# Side-chain swaps in a minibinder against ribonuclease VapC

The target is the bacterial ribonuclease VapC.

Target sequence: MTLPVALDTNLLVRLLTNDDPEQARRVADLIDDSSACFVPITVVLELEWVLRGAYQLPREAIIRAFRGLNAIRQLHLEQEEQVLQALEAYAKGLDFADALHLLRSEGCAALVSFDRAFVRKAGELALTPAVQQL

Starting minibinder: MSKLEKLLALFSGYFRFLREEAKKMSPEEAAEVVKEYLKEAFEIVKSEKFSSFVYFQFGNLIGIGIEAARTKDLKKWLEELLKEHQEYVASQ

Structure prediction before any mutation:
């Protein structure tokens, strides 16, 4: 019996960027040698922030990277369906963190925010639950 | 140096080029360097069987290039390369 291994943000960064070829190879070997690898949703959130902030990747490149990761058979994103829905909202211009927070608020009456742009964009995209201005 | 080691070095050099060097030169000069990296990488990709993660990594890096491209000609070239790569991988 083999429990899955969880992957930290930096391992995924190495796999995606190859900015350290030795570490990238080690990550690929880990994934090949594991029956299952798990990506916590907090790592999903951090990965977008690192790729956008530290690596200055454009939104479209980040979306391609996440869709590619999700297609790897051994790699399982926590709440995969919600992450994919957040990626769709991200593709339409919503900040990724905002989209993910909203999707993780499924079952709530509303997500309440001070951010007028978030409220407006979520409404324009008809996302649920409603995002309400405080 | 094994073909895998050479390929991973090309991947690393390509990403570093896009991130640190491409914007310091004209779009046309950068396009030639991108093409040089990816032509050599694709020849190695086609030269033997690699793990699915190598194929994933190459496709992802082409995609980063598509989104970073500063000319329509380079973007089109990269989109055609990505299609060729995807077809090659599907045939494996």
């Amino acid at each position: 019996m083999t429990l899955p291994v969880a992957l930290d943000t930096n391992l995924l960064v190495r796999l995606l960027t190859n900015d350290d070829p030795e570490q990238a190879r080690r990550v690929a070997d880990l994934i090949d040698d594991s029956s299952a690898c798990f990506v916590p949703i907090t790592v999903v959130l951090e990965l977008e922030w690192v790729l956008r902030g530290a690596y200055q990747l454009p939104r479209e490149a980040i979306i391609r990277a996440f869709r590619g990761l999700n297609a790897i058979r051994q790699l399982h994103l926590e709440q995969e369906e919600q992450v994919l829905q957040a990626l769709e909202a991200y593709a339409k211009g919503l900040d990724f963190a905002d989209a993910l927070h909203l999707l993780r608020s499924e079952g709530c009456a509303a997500l309440v925010s001070f951010d007028r742009a978030f409220v407006r964009k979520a409404g324009e995209l008809a996302l649920t639950p409603a995002v309400q201005q405080l | 140096m094994s073909k895998l080691e050479k390929l991973l070095a090309l991947f690393s050099g390509y990403f570093r080029f896009l991130r640190e060097e491409a914007k310091k030169m004209s779009p046309e000069e950068a396009a030639e360097v991108v093409k040089e990296y990816l032509k050599e990488a694709f020849e190695i990709v086609k030269s033997e069987k690699f793990s699915s993660f190598v194929y994933f990594q190459f496709g992802n890096l082409i995609g980063i290039g598509i989104e970073a491209a500063r000319t329509k000609d380079l973007k089109k070239w990269l989109e055609e390369l990505l299609k060729e790569h995807q077809e090659y991988v599907a045939s494996q």

All structures and binding effects described here come from computation rather than experiment.

## F15L and E67Q

Combining F15L in binder helix 1 with E67Q in helix 3 sends computed binding far below that of the starting design, which is the first template. In the template, F15 rests against target T17, Y55 and L57, while E67 forms a salt bridge with target R64. The mutant cannot be placed reliably on the target, so the missing ring, the missing charge or both could be responsible.

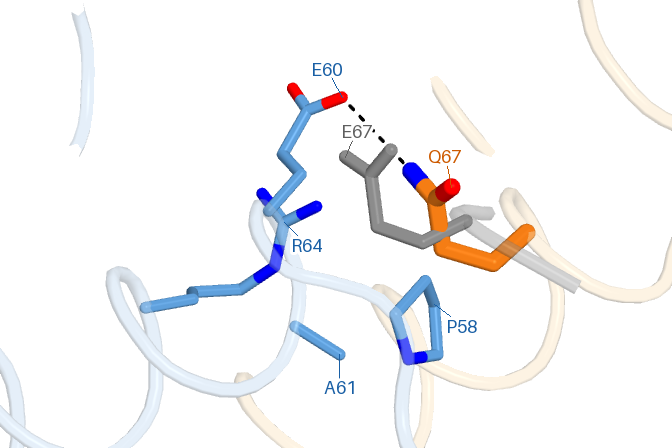
E67Q beside target P58, E60, A61 and R64, with the old side chain in gray, the new one in orange and target residues in blue. Dashes in these pictures mark polar contacts in a single prediction; the discussion ignores those that don't recur across predictions.

## F11L and N60L

With F11L in helix 1 and N60L in helix 3, computed binding goes down. Binder F11 ordinarily lies against target N18, and N60 hydrogen-bonds to the backbone of target L16. A leucine side chain cannot make that bond, but with paired swaps and no dependable model of the complex, the cause stays open.

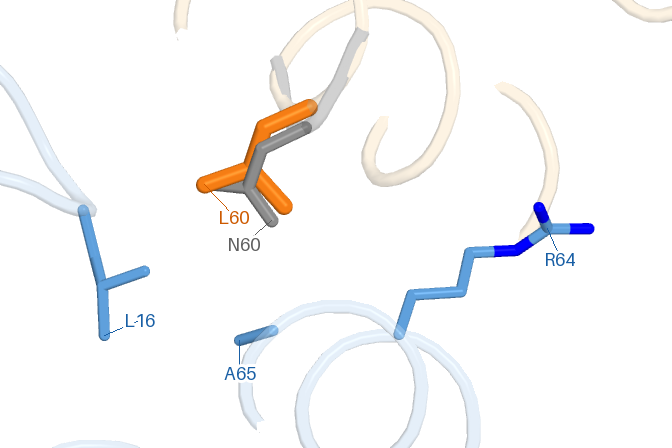
N60L with target L16, R64 and A65.

## R19Q and S52E

R19Q in helix 1, together with S52E in helix 3, raises computed binding greatly, and this mutant becomes the template. The arginine touches target Y55 and hydrogen-bonds to the backbone of target A54; the shorter, neutral glutamine bonds to the Y55 backbone instead. Binder Q57 also gains a hydrogen bond to target N18. Position 52 has no consistent target contact before or after, but neither swap can be credited alone.

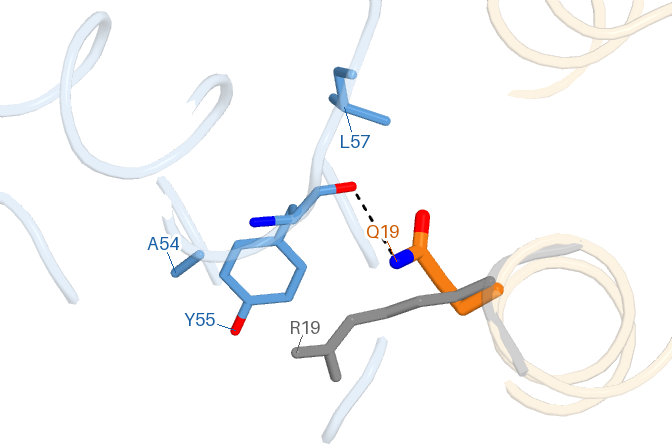
R19Q near target A54, Y55 and L57.

## Q57R

Computed binding falls steeply with Q57R in helix 3. Like glutamine, the arginine touches target L15 and hydrogen-bonds to target N18, and it also reaches target A24. These contacts do not explain the loss, though the added length or positive charge may fit poorly.

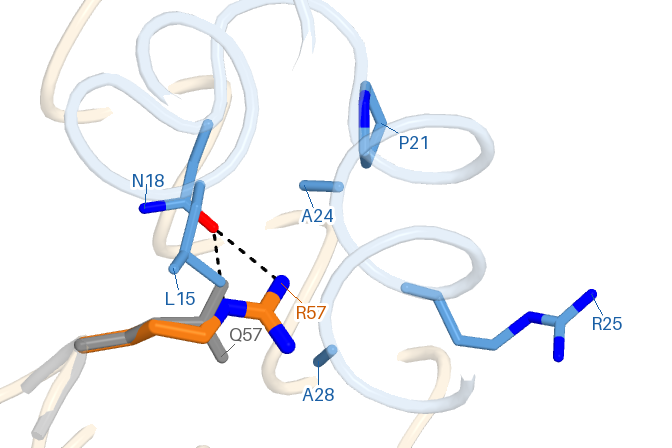
Q57R among target L15, N18, A24 and R25.

## F56I

The helix 3 swap F56I lowers computed binding sharply. Phenylalanine covers a largely nonpolar patch formed by target L15, L16, G68, L69 and I72. Isoleucine keeps G68 and I72 and adds A71, but loses the leucines. The smaller, branched side chain appears unable to span the surface that the ring covers.

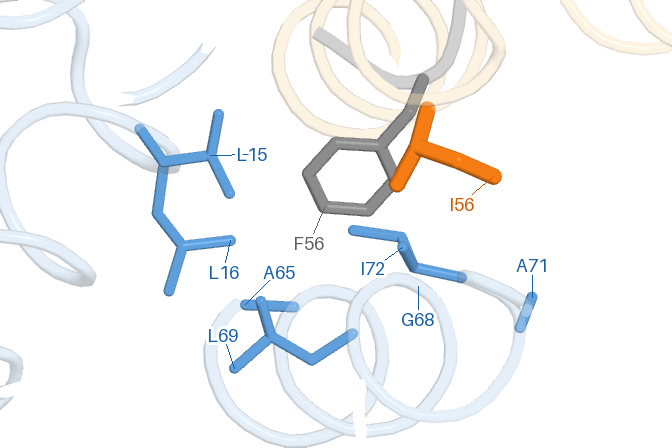
F56I with target L15, L16, G68, L69, A71 and I72.

## Q57L

Q57L, in helix 3, brings a large drop in computed binding. Leucine is close to glutamine in size but lacks the amide that bonds to target N18. Losing that polar group is a plausible cause, although the mutant's placement is too uncertain to confirm it.

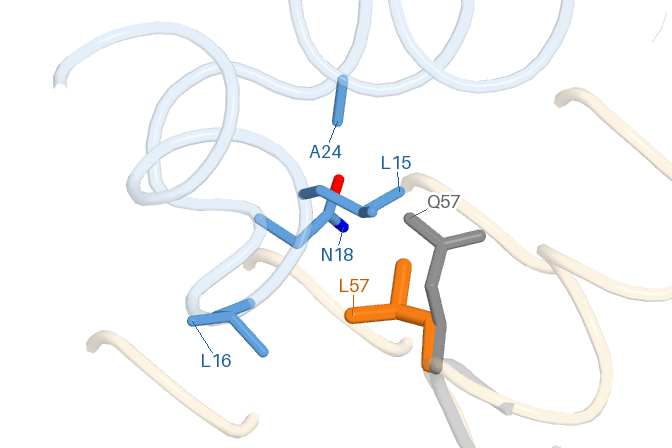
Q57L beside target L15, L16, N18 and A24.

## I64W

When I64W is introduced into helix 3, computed binding goes down markedly. Isoleucine touches only target L57, whereas tryptophan also reaches target L16, T17, A61 and A65 and hydrogen-bonds to the A61 backbone. Meanwhile, binder Q57 loses its packing against target L15. The bulky indole may disturb its neighbours, so a wider footprint need not mean a better fit.

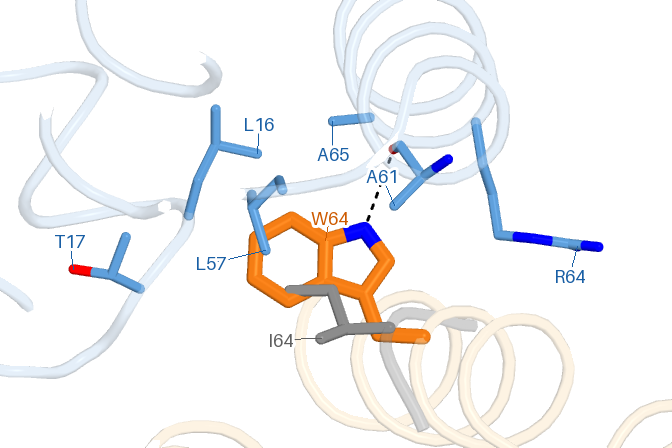
I64W among target L16, T17, L57, A61 and A65.

## Q57Y

The helix 3 mutant Q57Y has much lower computed binding and yields no trustworthy bound arrangement. Tyrosine can form hydrogen bonds, but its rigid ring probably cannot reproduce glutamine's fit against target L15 and N18. Taken with the arginine and leucine mutants, this suggests that both shape and polarity matter here.

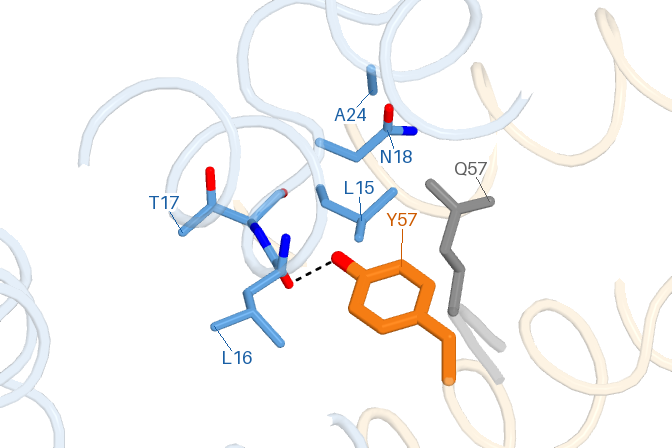
Q57Y near target L15, L16, T17, N18 and A24.

## F15W and E67A

Pairing F15W in helix 1 with E67A in helix 3 cuts computed binding heavily. Tryptophan meets the same target residues as phenylalanine: T17, D19, Y55 and L57. Alanine still touches target A61 but gives up the salt bridge to target R64. Binder Q57 also loses its bond to target N18, and binder I64 parts from target L57. Either swap could contribute.

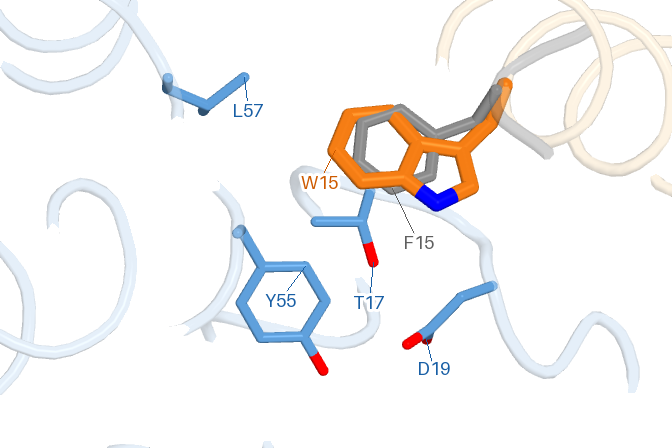
F15W with target T17, D19, Y55 and L57.

## L8Y

Computed binding goes up substantially with L8Y in helix 1, and the swap joins R19Q and S52E in the template. Leucine touches only target R25, while tyrosine extends across P21, A24 and R25. New hydrogen bonds link binder S12 and Q57 to the backbones of target D19 and A24, respectively, and binder L61 meets target N18. The broad ring may help seat both binder helices against this stretch of the target.

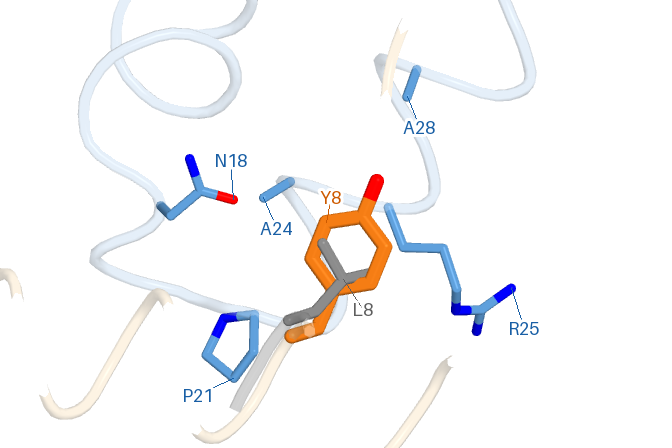
L8Y beside target N18, P21, A24, R25 and A28.

## S51Q

S51Q, in the loop before helix 3, takes computed binding far below that of the new template. Serine only grazes target D32, and the mutant has no reliable docked structure. So faint a contact does not account for the drop; perhaps the loop needs a small residue to hold its shape.

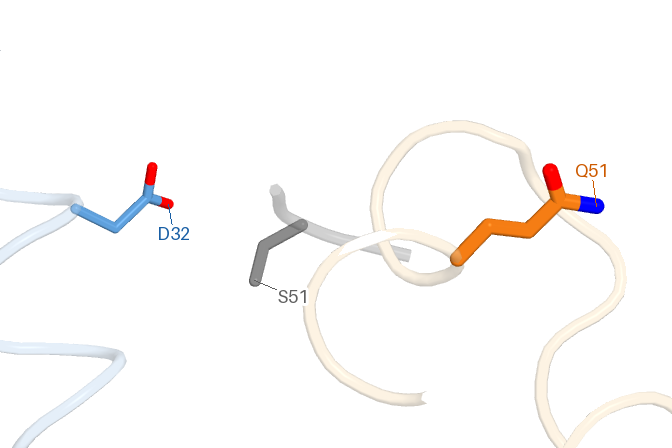
S51Q laid onto the template's pose, beside target D32.

## F56W and E67D

Together, the helix 3 swaps F56W and E67D reduce computed binding greatly. Tryptophan retains target L16 and G68 and adds A65, but leaves L15, L69 and I72. The shorter aspartate preserves the salt bridge to target R64, while its packing shifts from target E60, A61 and R64 to P58. Binder S12, F53 and Q57 lose contacts too, although F53 gains target L15. Conserving aromaticity and charge is apparently not enough, but the swaps' effects cannot be separated.

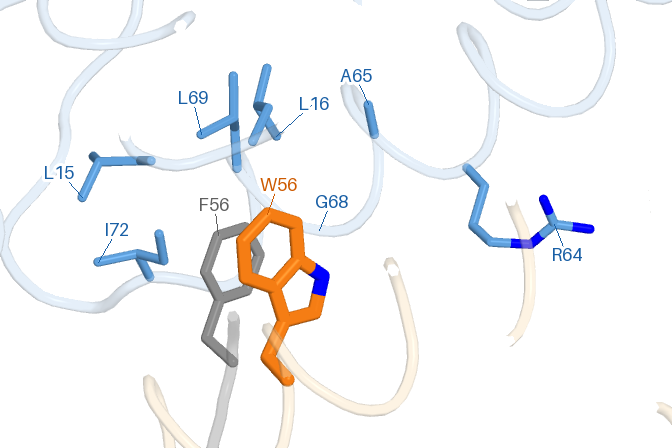
F56W among target L15, L16, A65, G68, L69 and I72.

## E67M

On its own, E67M in helix 3 drives computed binding steeply down. Methionine lies against target P58, E60 and A61 and removes the like-charge pairing with E60, but it cannot form glutamate's salt bridge to target R64. Binder S12 and Q57 also lose their bonds to target D19 and N18, respectively. The attraction to R64 seems to outweigh the nearby repulsion.

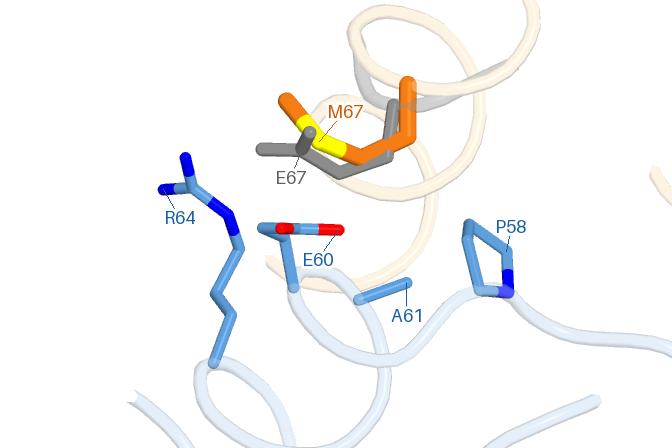
E67M with target P58, E60, A61 and R64.

## S51R

A large fall in computed binding follows the loop swap S51R. Arginine might in principle pair with target D32, which serine only brushes, but no credible complex emerges. As glutamine also fares badly here, side-chain size or loop geometry may matter more than complementary charge.

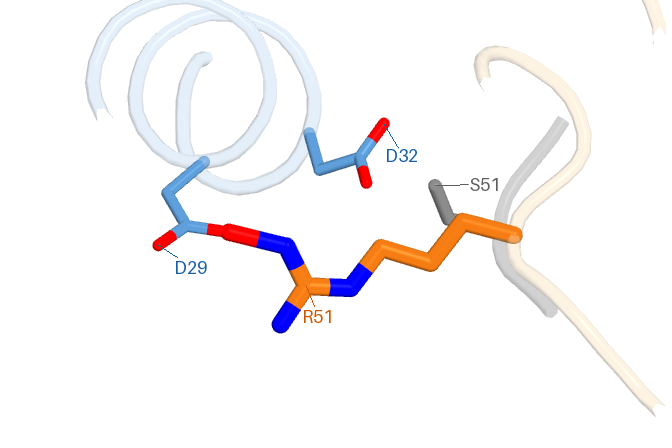
S51R near target D29 and D32.

## F15W and E52A

Computed binding drops sharply when F15W in helix 1 accompanies E52A in helix 3. Tryptophan keeps target T17, D19 and Y55 and adds L57. In the current template, binder E52 hydrogen-bonds to target Q74, and alanine loses that link. The contacts that binder S12, Q57 and L61 gained with L8Y also disappear. Both mutants containing F15W do poorly, but neither isolates it.

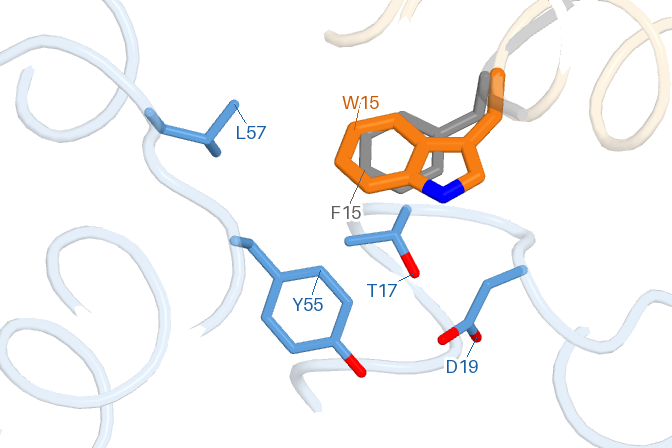
F15W beside target T17, D19, Y55 and L57.

## Y8Q

Y8Q in helix 1 pushes computed binding a long way down. Glutamine hydrogen-bonds to target N18 but abandons tyrosine's contacts with target P21, A24 and R25. Binder L4 also leaves target R25, and binder S12 and F15 lose hold of target D19. The new polar bond seems a poor substitute for the ring's broad packing.

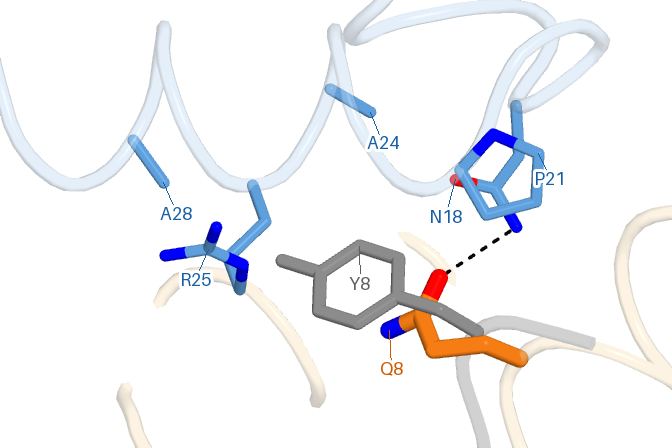
Y8Q with target N18, P21, A24, R25 and A28.

## F53M

With F53M in helix 3, computed binding goes up, and the mutant becomes the template. Methionine keeps phenylalanine's contacts with target A28, I31, D32 and I72, and exchanges Q74 for L15. Its backbone now hydrogen-bonds to target D32, as does binder S51. Binder F15 regains target L57, although S12 loses its bond to target D19. Removing the rigid ring may let the start of helix 3 settle against D32.

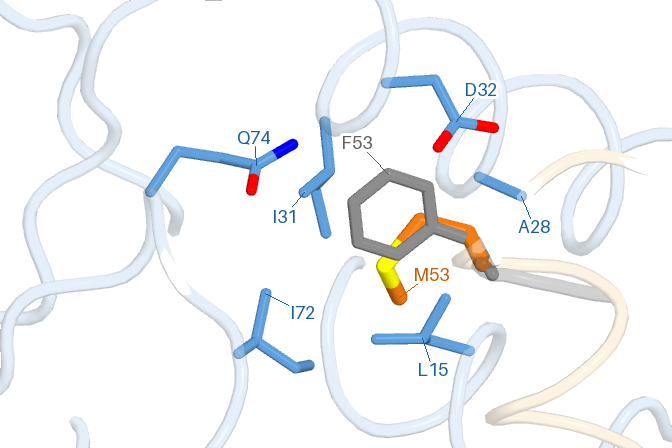
F53M among target L15, A28, I31, D32, I72 and Q74.

## M53A

M53A in helix 3 leaves computed binding essentially unchanged, and the template keeps methionine. Alanine's packing is limited to target A28, yet the backbone bond to target D32 survives. Elsewhere, binder N60 gains target A65 and binder F15 loses target L57. Methionine's advantage over phenylalanine therefore probably owes more to backbone placement than to side-chain packing.

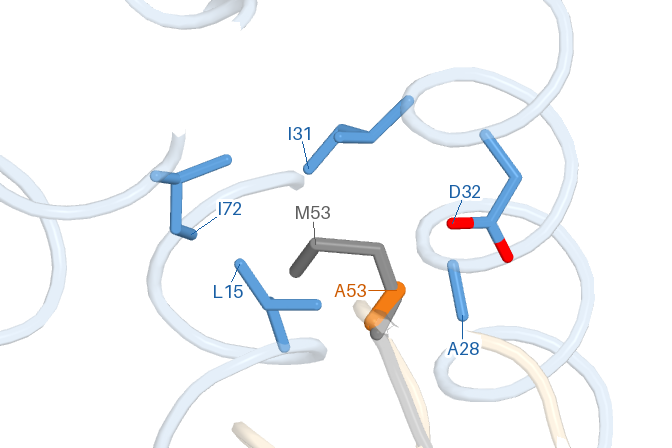
M53A with target L15, A28, I31, D32 and I72.

## The design with L8Y, R19Q, S52E and F53M

The best design of the series carries these four swaps, and its computed binding is far above that of the start. Its interface is predicted with confidence.

Final sequence: MSKLEKLYALFSGYFRFLQEEAKKMSPEEAAEVVKEYLKEAFEIVKSEKFSEMVYFQFGNLIGIGIEAARTKDLKKWLEELLKEHQEYVASQ

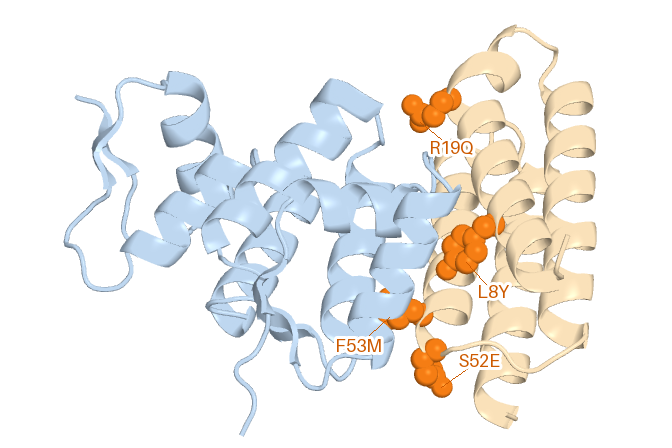
The whole complex, with the target in pale blue, the binder in pale orange and the side chains that differ from the start as orange spheres.

## What VapC wants from a binder

The predictions favor an interface carried by binder helices 1 and 3. On helix 1, position 8 does best with tyrosine, whose ring covers target A24 and R25, in preference to leucine or glutamine. Q19, which bonds to the backbone of target Y55, is favored together with E52 on helix 3. F11 and F15 are reasonable to retain, as is N60 on helix 3, although their replacements are tested only alongside other swaps.

On helix 3, the predictions favor phenylalanine at 56 for the target's leucine-rich patch, glutamine at 57 for hydrogen bonds to target N18 and the nearby backbone, compact isoleucine at 64 against target L57, and glutamate at 67 opposite target R64. Near target D32, they favor a small serine at binder position 51 and either methionine or alanine at 53, both of which permit a backbone hydrogen bond.

The changes to avoid are long side chains at 51, a phenyl ring at 53, isoleucine at 56, arginine, leucine or tyrosine at 57, tryptophan at 64, and loss of the negative charge at 67. Extra contacts alone are a poor guide, since several mutants reach more of the target while their computed binding goes down.